Interviewer: The target is a STAS domain-containing protein from an unclassified Amycolatopsis: MARSFKNIDTSGRSSLAVETRHPRPGQALVMVGGEVDLATAPRLADEVNALCRTPHHSVVVDLSGVNFLSVRGIAVLLSLQRHCREASTELSLIFSPAVRRILERLDSSEFFATSELLRPAPMRTGPSCRA

The starting antibody Fv, numbered sequentially along each chain, is: VH: QVQLQESGAELVRPGASVKLSCKASGYTITDYTINWVKQRPGQGLEWIGNINPKDGDTNYNQKFKDKATLTVDKSSNTAYIQLSSPTSEDSAVYYCTRGLTFNIYWGQGTTLTVSA VL: DIQLTQSPALMSASPGEKVTMTCSASSSADVMYWYQQKPRSSPKPWIYLTDNLASGVPARFSGSGSGTSYSLTISSMEAEDAATYYCQQFGPYPITFGGGTKLELK

A model of the two together, with the target as the first chain:
């Protein structure tokens, strides 16, 4: 199993799991599962901020396991996108169907379109995401 | 460039239903949510509700659920608010706005006066 | 529903003074938006997602806060900043606005 996150709360409360891996030098993979809501969005923000303190060539945020995303969760993703653009880091976002629907309902999907669609062919150096 | 052009000022009698319009230009209206906001002199801003123009889905402030009906005509790129059974409490400026999170635009407002 | 209370309702400041106004939520809000409104004009987007300045907003403005307490700050008052400022939340529906803070030039 190449991906694992195990912090999902089985007590019936909303829960969030975030796991960051570095499959190769200069690359980060952030796997997110559960709910990014008012109570959990700060944990996602902490992981994103920690990620941005070190240089990266590329960052992938896998939200395929996310079933809810609050407006604050969207703000965290936009902050990451801004940092990656400034650091010339390639950012890729993978949305679950639930997240895609939320972004469409909140008029926010266009702001992430370049992160899903951008595949810059000549990425030769390892740019960084910085805070 | 994005504009929301609202209909002109309206003077109506109590009970006479009224429909205000908000014509979008510079973008296709189905791309963003349209909100309606009421402002009475001295009472600040109240959100009336919104409509998703793609499928007509609506969310209403409970206060306005029996007062306001929101619709969209995709072919004319125009959103509407219909106010039923107006009273003097409905005299206000009515704004249409576009967007929920980013790239928010406001129309110029329509003054509605309900006279006895 | 989240009720927003802005304080103070009315304030004045001289050019160059630091201005801080607050927006208190009846329960935790997700983020906060701010609008500037001048007489006979529609409200203008000013700050979005708590701390991001809308396009064209001068750098002397800032937003901050979380949970139930949010603020808008002007680091150095200028004459053109005299206006009414409204906070607005959107996390769960319904969207709600604060009652406004009127800022006057002293």
């Amino acid at each position: 199993m190449a991906r694992s996150f195990k912090n999902i709360d089985t007590s019936g409360r909303s829960s969030l799991a975030v796991e960051t891996r570095h499959p190769r030098p200069g690359q980060a993979l952030v796997m997110v599962g559960g709910e990014v809501d008012l109570a959990t969005a700060p944990r996602l923000a902490d992981e994103v901020n920690a990620l941005c303190r070190t240089p990266h060539h590329s960052v992938v945020v896998d939200l395929s396991g996310v079933n809810f995303l609050s407006v604050r969760g969207i703000a965290v993703l936009l902050s990451l996108q801004r940092h990656c653009r400034e650091a010339s880091t390639e950012l890729s976002l993978i949305f679950s169907p639930a997240v895609r629907r939320i972004l469409e309902r909140l008029d926010s999907s266009e702001f992430f379109a370049t992160s899903e669609l951008l595949r810059p062919a000549p990425m030769r150096t390892g740019p960084s995401c910085r805070a | 460039q994005v504009q929301l052009q609202e209909s002109g000022a309206e003077l109506v009698r109590p009970g006479a239903s009224v429909k205000l319009s908000c014509k979008a230009s510079g973008y296709t209206i189905t791309d963003y949510t349209i909100n309606w906001v009421k402002q009475r002199p001295g009472q600040g801003l109240e959100w009336i509700g919104n409509i998703n123009p793609k499928d007509g889905d609506t969310n209403y402030n409970q206060k306005f659920k029996d007062k306001a009906t929101l619709t969209v005509d995709k072919s004319s790129n125009t959103a509407y608010i219909q106010l039923s059974s107006p009273t003097s409490e409905d005299s206000a400026v009515y704004y249409c706005t576009r967007g929920l999170t980013f790239n928010i635009y406001w129309g110029q407002g329509t003054t509605l006066t309900v006279s006895a | 529903d989240i009720q927003l209370t802005q304080s103070p309702a009315l304030m004045s400041a001289s050019p160059g003074e630091k201005v801080t106004m607050t927006c208190s939520a009846s329960s935790s809000a997700d983020v906060m938006y701010w609008y500037q409104q001048k007489p006979r004009s529609s409200p203008k987007p000013w700050i979005y997602l708590t701390d991001n300045l809308a396009s064209g907003v001068p750098a002397r403005f800032s937003g901050s806060g979380s949970g139930t307490s949010y603020s808008l700050t002007i680091s150095s008052m200028e004459a053109e900043d005299a206006a009414t400022y409204y906070c607005q939340q959107f996390g769960p529906y319904p969207i709600t606005f604060g009652g406004g803070t009127k800022l006057e030039l002293k």

Designer: All structures and binding effects here are computed predictions, not laboratory measurements.

Interviewer: What does the first step, heavy G99->K with light A29->S, do?

Designer: Predicted affinity falls sharply, and the variant cannot be placed reliably. Heavy G99 only grazes target D107, as light A29 does target L38. Lysine may need room that glycine doesn't, but either change could be responsible.

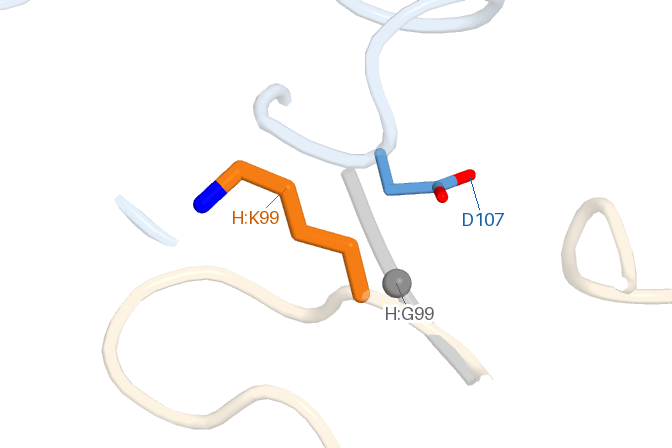
Heavy G99->K near target D107, overlaid on the earlier pose, with the old side chain gray, the new orange and target residues blue. Each close-up shows one of several predicted models, with close polar atoms joined by dashes; some don't hold up in repeat predictions, and the text doesn't count them.

Interviewer: And heavy Y32->F, T101->K and N103->S?

Designer: They are predicted to weaken binding greatly, leaving the pose uncertain. Phenylalanine lacks the hydroxyl suited to Y32's hydrogen bond with target E110. Lysine may be too long to copy T101's bonds to target S108 and the L106 backbone, and N103 lies against target F111.

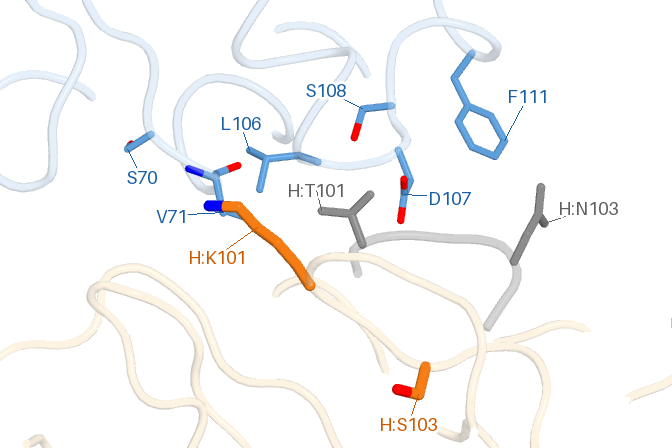
Heavy T101->K and N103->S overlaid on the earlier pose, near target L106, S108 and F111.

Interviewer: What about heavy T33->Y, D55->W and T101->D?

Designer: Computed binding goes far down, with no dependable pose. T33 hydrogen-bonds to target D107, and D55 forms a salt bridge with target R105. Bulky rings plausibly disrupt both, while aspartate at 101 brings negative charge near that same D107.

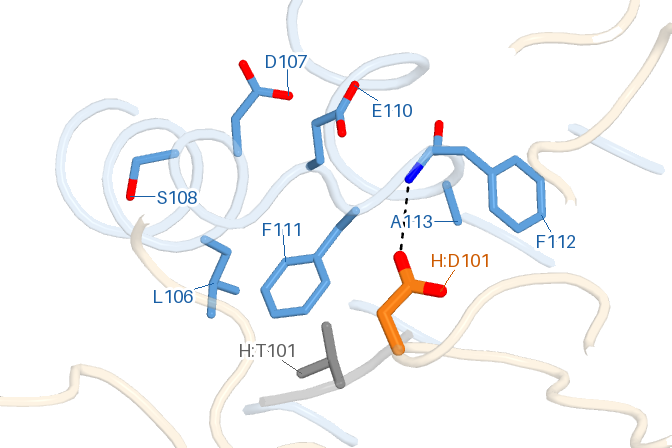
Heavy T101->D beside target L106, D107 and S108.

Interviewer: Next come heavy G99->H, heavy N103->E and light D30->Y.

Designer: That combination is computed to be strongly unfavorable, and its placement is unresolved. Light D30 hydrogen-bonds to the backbone of target V71 and R72, which tyrosine may be unable to imitate. The heavy changes could also crowd target D107 and F111.

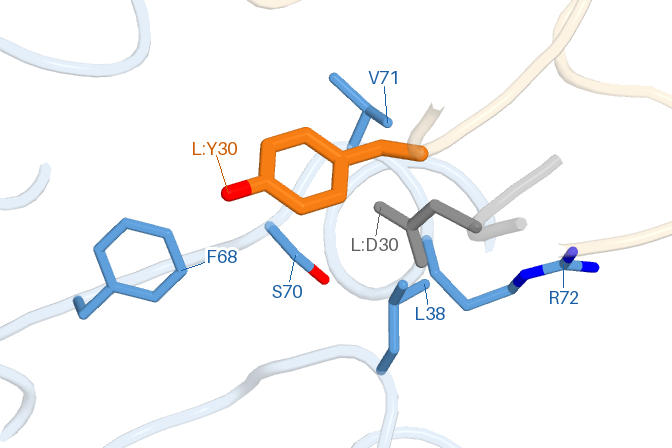
Light D30->Y near target S70, V71 and R72.

Interviewer: How do heavy D31->M, heavy D57->L and light A29->L fare?

Designer: Predicted affinity falls steeply, without a credible pose. Heavy D31 and light A29 make only glancing contact, but heavy D57 pairs with target R105. Leucine cannot form that salt bridge, which may contribute.

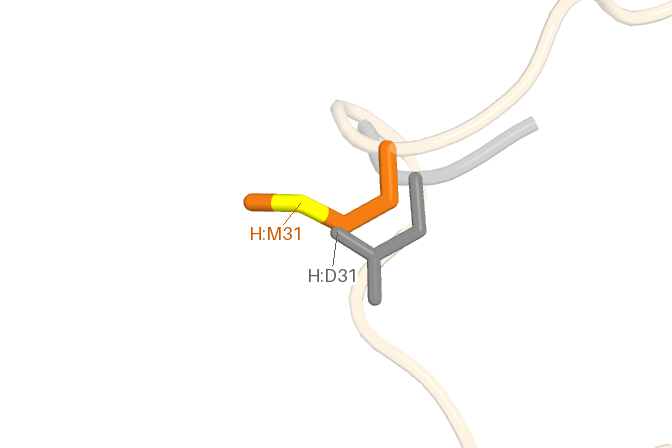
Heavy D31->M overlaid on the earlier pose, with no target residue close enough to draw.

Interviewer: What happens with light D30->E and F90->L?

Designer: Predicted affinity rises, and this becomes the incumbent. The longer glutamate keeps the backbone hydrogen bonds to target V71 and R72, adds a bond to S70 and rests against L38. Position 90 trades target L106 for V71. Elsewhere, light D51 gains a salt bridge with target R82, while light V31 loses touch with R72. Neither change can take sole credit.

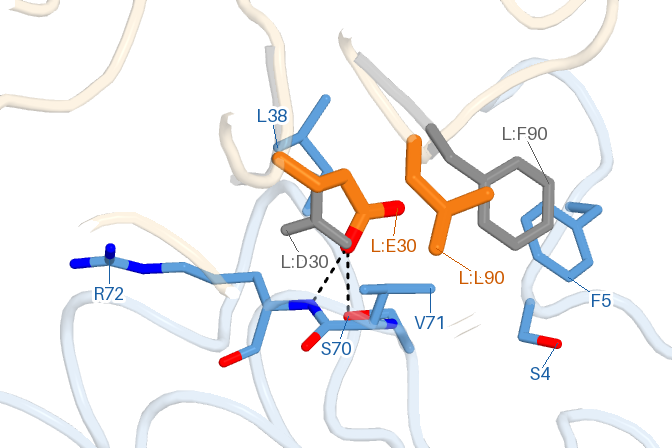
Light D30->E and F90->L near target L38, S70, V71 and R72, with the old binder overlaid on the new pose.

Interviewer: From there, heavy F102->L, light G91->N and light Y93->F?

Designer: Computed binding goes down a long way. Leucine still meets target F111, as phenylalanine does, light N91 merely brushes target V71, and position 93 has no stable contact either way. These contacts don't explain the loss.

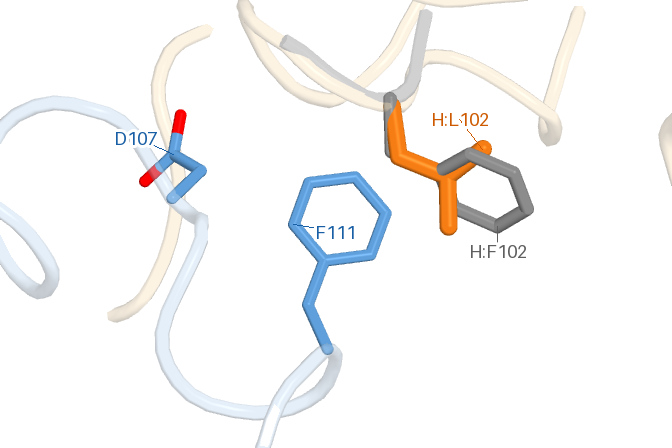
Heavy F102->L near target D107 and F111.

Interviewer: Suppose the light chain takes A29->E, G91->A and Y93->V.

Designer: This is computed to be very unfavorable, and no trustworthy pose emerges. A29 just skims target L38, and the others have no lasting target contact. Replacing glycine might distort the CDR-L3 loop, though that is conjecture.

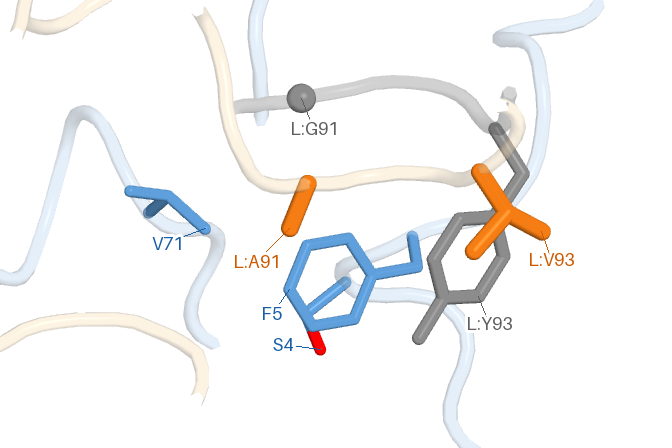
Light Y93->V and G91->A overlaid on the earlier pose, near target S4, F5 and V71.

Interviewer: And heavy T33->S with light E30->D and D51->N?

Designer: Predicted affinity falls. Serine preserves the hydrogen bonds to target D107. However, the shorter aspartate loses target S70, and neutral asparagine gives up the salt bridge with target R82. Those losses seem the likelier causes, even though light V31 regains target R72.

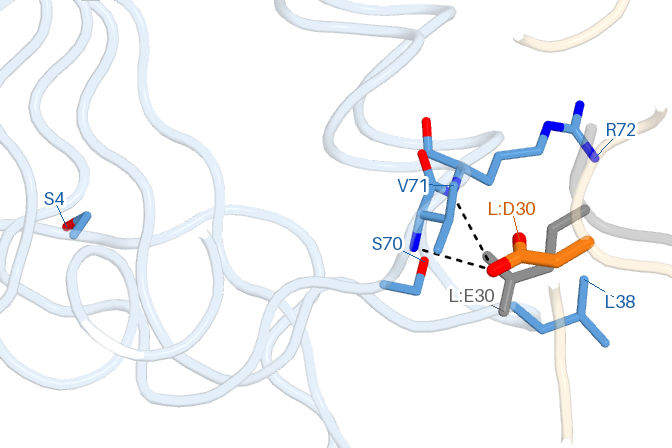
Light E30->D beside target L38, S70, V71 and R72.

Interviewer: What of heavy T33->Y, heavy F102->L and light P92->H?

Designer: They are predicted to weaken binding severely, with no reliable placement. Tyrosine may be too large for T33's spot beside target D107, and leucine removes an aromatic partner of target F111. Light P92 has no consistent contact to lose.

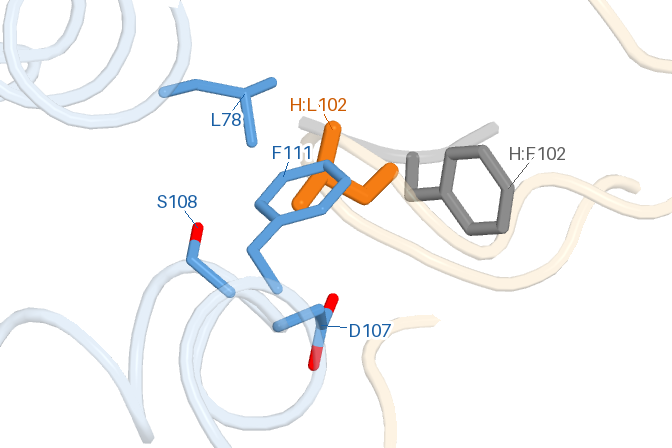
Heavy F102->L overlaid on the earlier pose, near target L78, S108 and F111.

Interviewer: Then heavy N52->Y, light A54->E and light Y93->F?

Designer: Computed binding goes up, giving a new incumbent. Heavy N52 has no persistent contact, whereas tyrosine lies against target E104 and R105 and hydrogen-bonds to E104. Its greater reach probably helps, since neither light change engages the target, though it isn't tested alone. Light L49 loses contact with target A75.

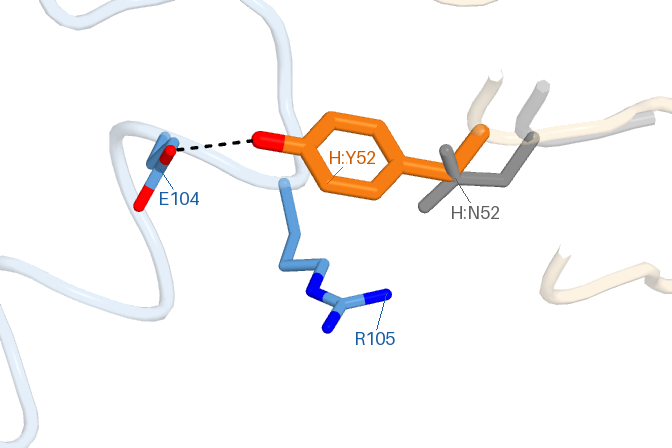
Heavy N52->Y beside target E104 and R105.

Interviewer: Where do heavy T28->D and D57->E lead?

Designer: Predicted affinity is essentially unchanged, so the incumbent stays. Position 28 remains out of steady contact, and glutamate keeps the salt bridge with target R105, suggesting charge matters more than length there. Heavy F102 picks up target F112 and light L49 recovers target A75, without clear benefit.

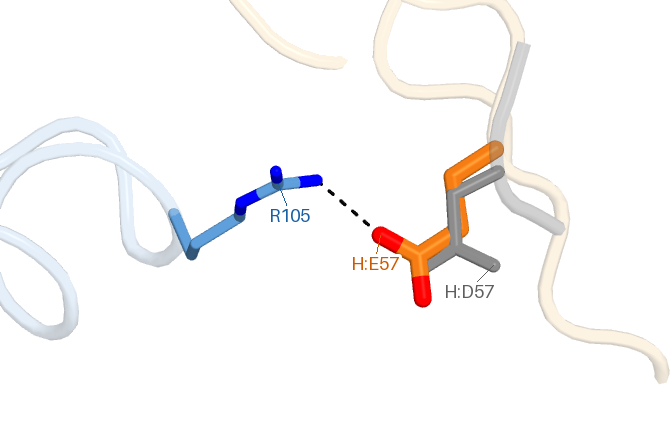
Heavy D57->E beside target R105.

Interviewer: Consider heavy Y32->H, heavy Y52->H and light E30->R.

Designer: The set is computed to be highly unfavorable, and the pose is indeterminate. Histidines may not reach target E110 and E104 as the tyrosines do. Arginine puts positive charge beside target R72 and cannot accept hydrogen bonds as glutamate does.

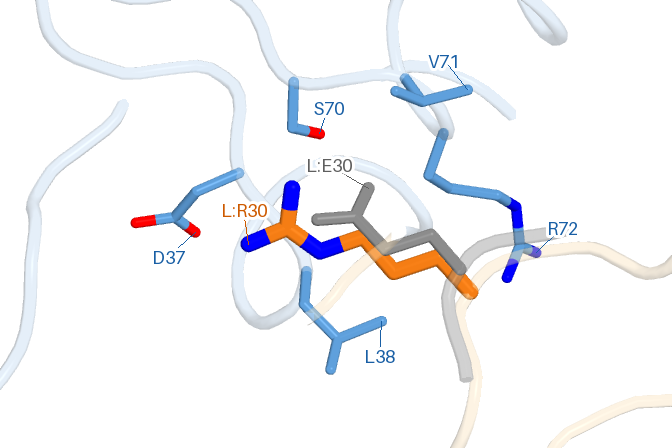
Light E30->R overlaid on the earlier pose, near target L38, S70 and R72.

Interviewer: And light E30->R with light S28->T and heavy N103->G?

Designer: Computed binding goes down drastically, again without a believable pose. Light S28 and heavy N103 only skirt target L38 and E110, respectively. That makes the charge reversal the main suspect, although it is never isolated.

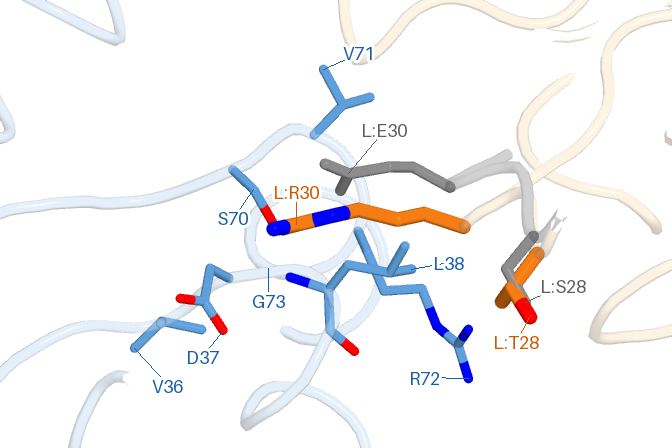
Light E30->R and S28->T overlaid on the earlier pose, near target L38, S70 and R72.

Interviewer: What follows from heavy Y32->S and light V31->S?

Designer: The pair is predicted to weaken binding. Heavy S32 hydrogen-bonds to target D107, but loses the ring's packing there and the bond to target E110. Light S31 scarcely reaches target V71, which valine sits against. Light E30 now contacts V71, apparently without compensating.

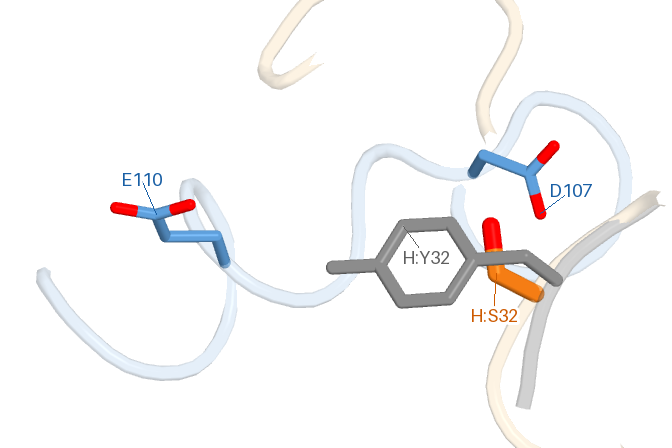
Heavy Y32->S near target D107 and E110.

Interviewer: How about heavy T33->S, light P92->M and light F93->Y?

Designer: Predicted affinity rises, and this is the new incumbent. Serine keeps the bonds to target D107. Light M92 now grazes target F5 and the restored Y93 rests against it, so this new hydrophobic contact may help. Heavy Y52 trades packing with target E104 for a hydrogen bond to the R105 backbone. Heavy F102 adds target F112, and light L49 regains target A75.

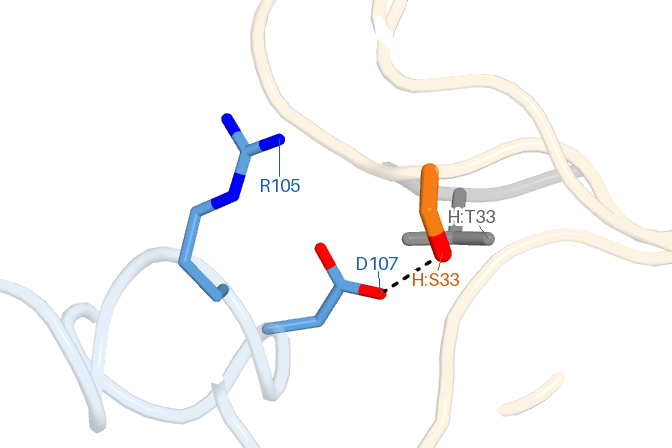
Heavy T33->S near target R105 and D107.

Interviewer: And heavy Y52->L, light E30->D and light Y93->Q?

Designer: Predicted affinity falls heavily, and the pose shifts. Heavy L52 leaves target R105 for E104, and light Q93 loses target F5. Heavy D55 switches from target R105 to R101, while heavy L100 lets go of target L106 and D107. Light D30 retains the bond to target S70 this time, so the lost tyrosines look more culpable.

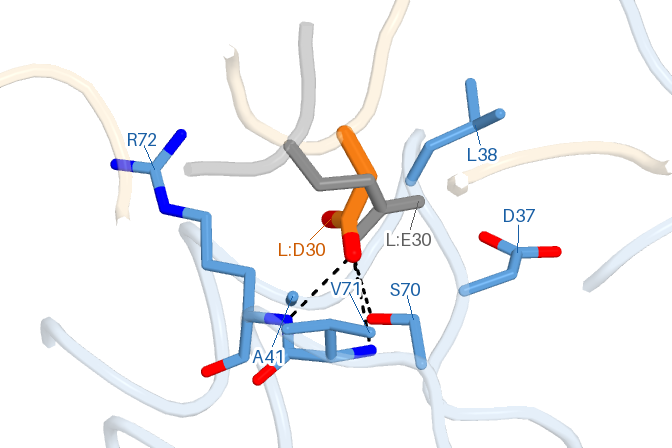
Light E30->D near target L38, S70, V71 and R72.

Interviewer: Which design is best overall?

Designer: The incumbent from step sixteen, with a confidently modelled interface and far stronger predicted binding than the start. It carries heavy T33->S and N52->Y, plus light D30->E, A54->E, F90->L and P92->M: VH: QVQLQESGAELVRPGASVKLSCKASGYTITDYSINWVKQRPGQGLEWIGNIYPKDGDTNYNQKFKDKATLTVDKSSNTAYIQLSSPTSEDSAVYYCTRGLTFNIYWGQGTTLTVSA VL: DIQLTQSPALMSASPGEKVTMTCSASSSAEVMYWYQQKPRSSPKPWIYLTDNLESGVPARFSGSGSGTSYSLTISSMEAEDAATYYCQQLGMYPITFGGGTKLELK

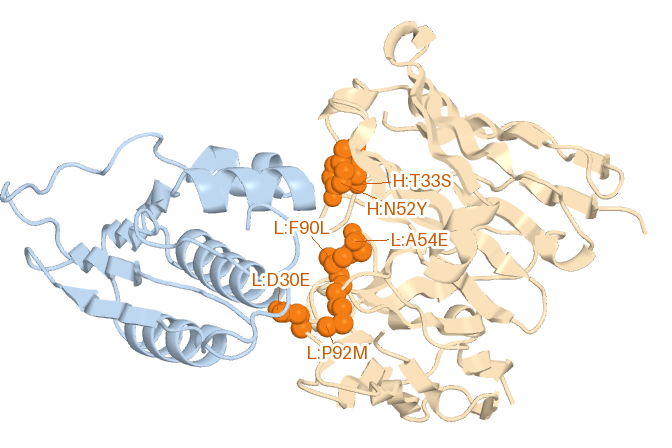
The final complex, target pale blue and binder pale orange, with side chains differing from the start as orange spheres.

Interviewer: What does this target want from a binder?

Designer: The predictions favor acids at heavy 55 and 57 for target R105, with tyrosine at heavy 52 alongside. Around target D107, S108 and E110, they favor tyrosine at heavy 32 and small hydroxyl side chains at heavy 33 and 101. Heavy L100 covers target L106, and heavy F102 fills the hydrophobic patch of target I74, L78, F111 and F112.

On the light chain, they favor glutamate at 30 for target S70 and the R72 backbone, V31 and L90 against target V71, and tyrosine at 93 against target F5.

Since changes always come in groups, the warnings are inferences: avoid positive charge at light 30, bulk at heavy 33, shrinking the contacting aromatics, removing the acids facing target R105, and replacing the glycines at heavy 99 and light 91.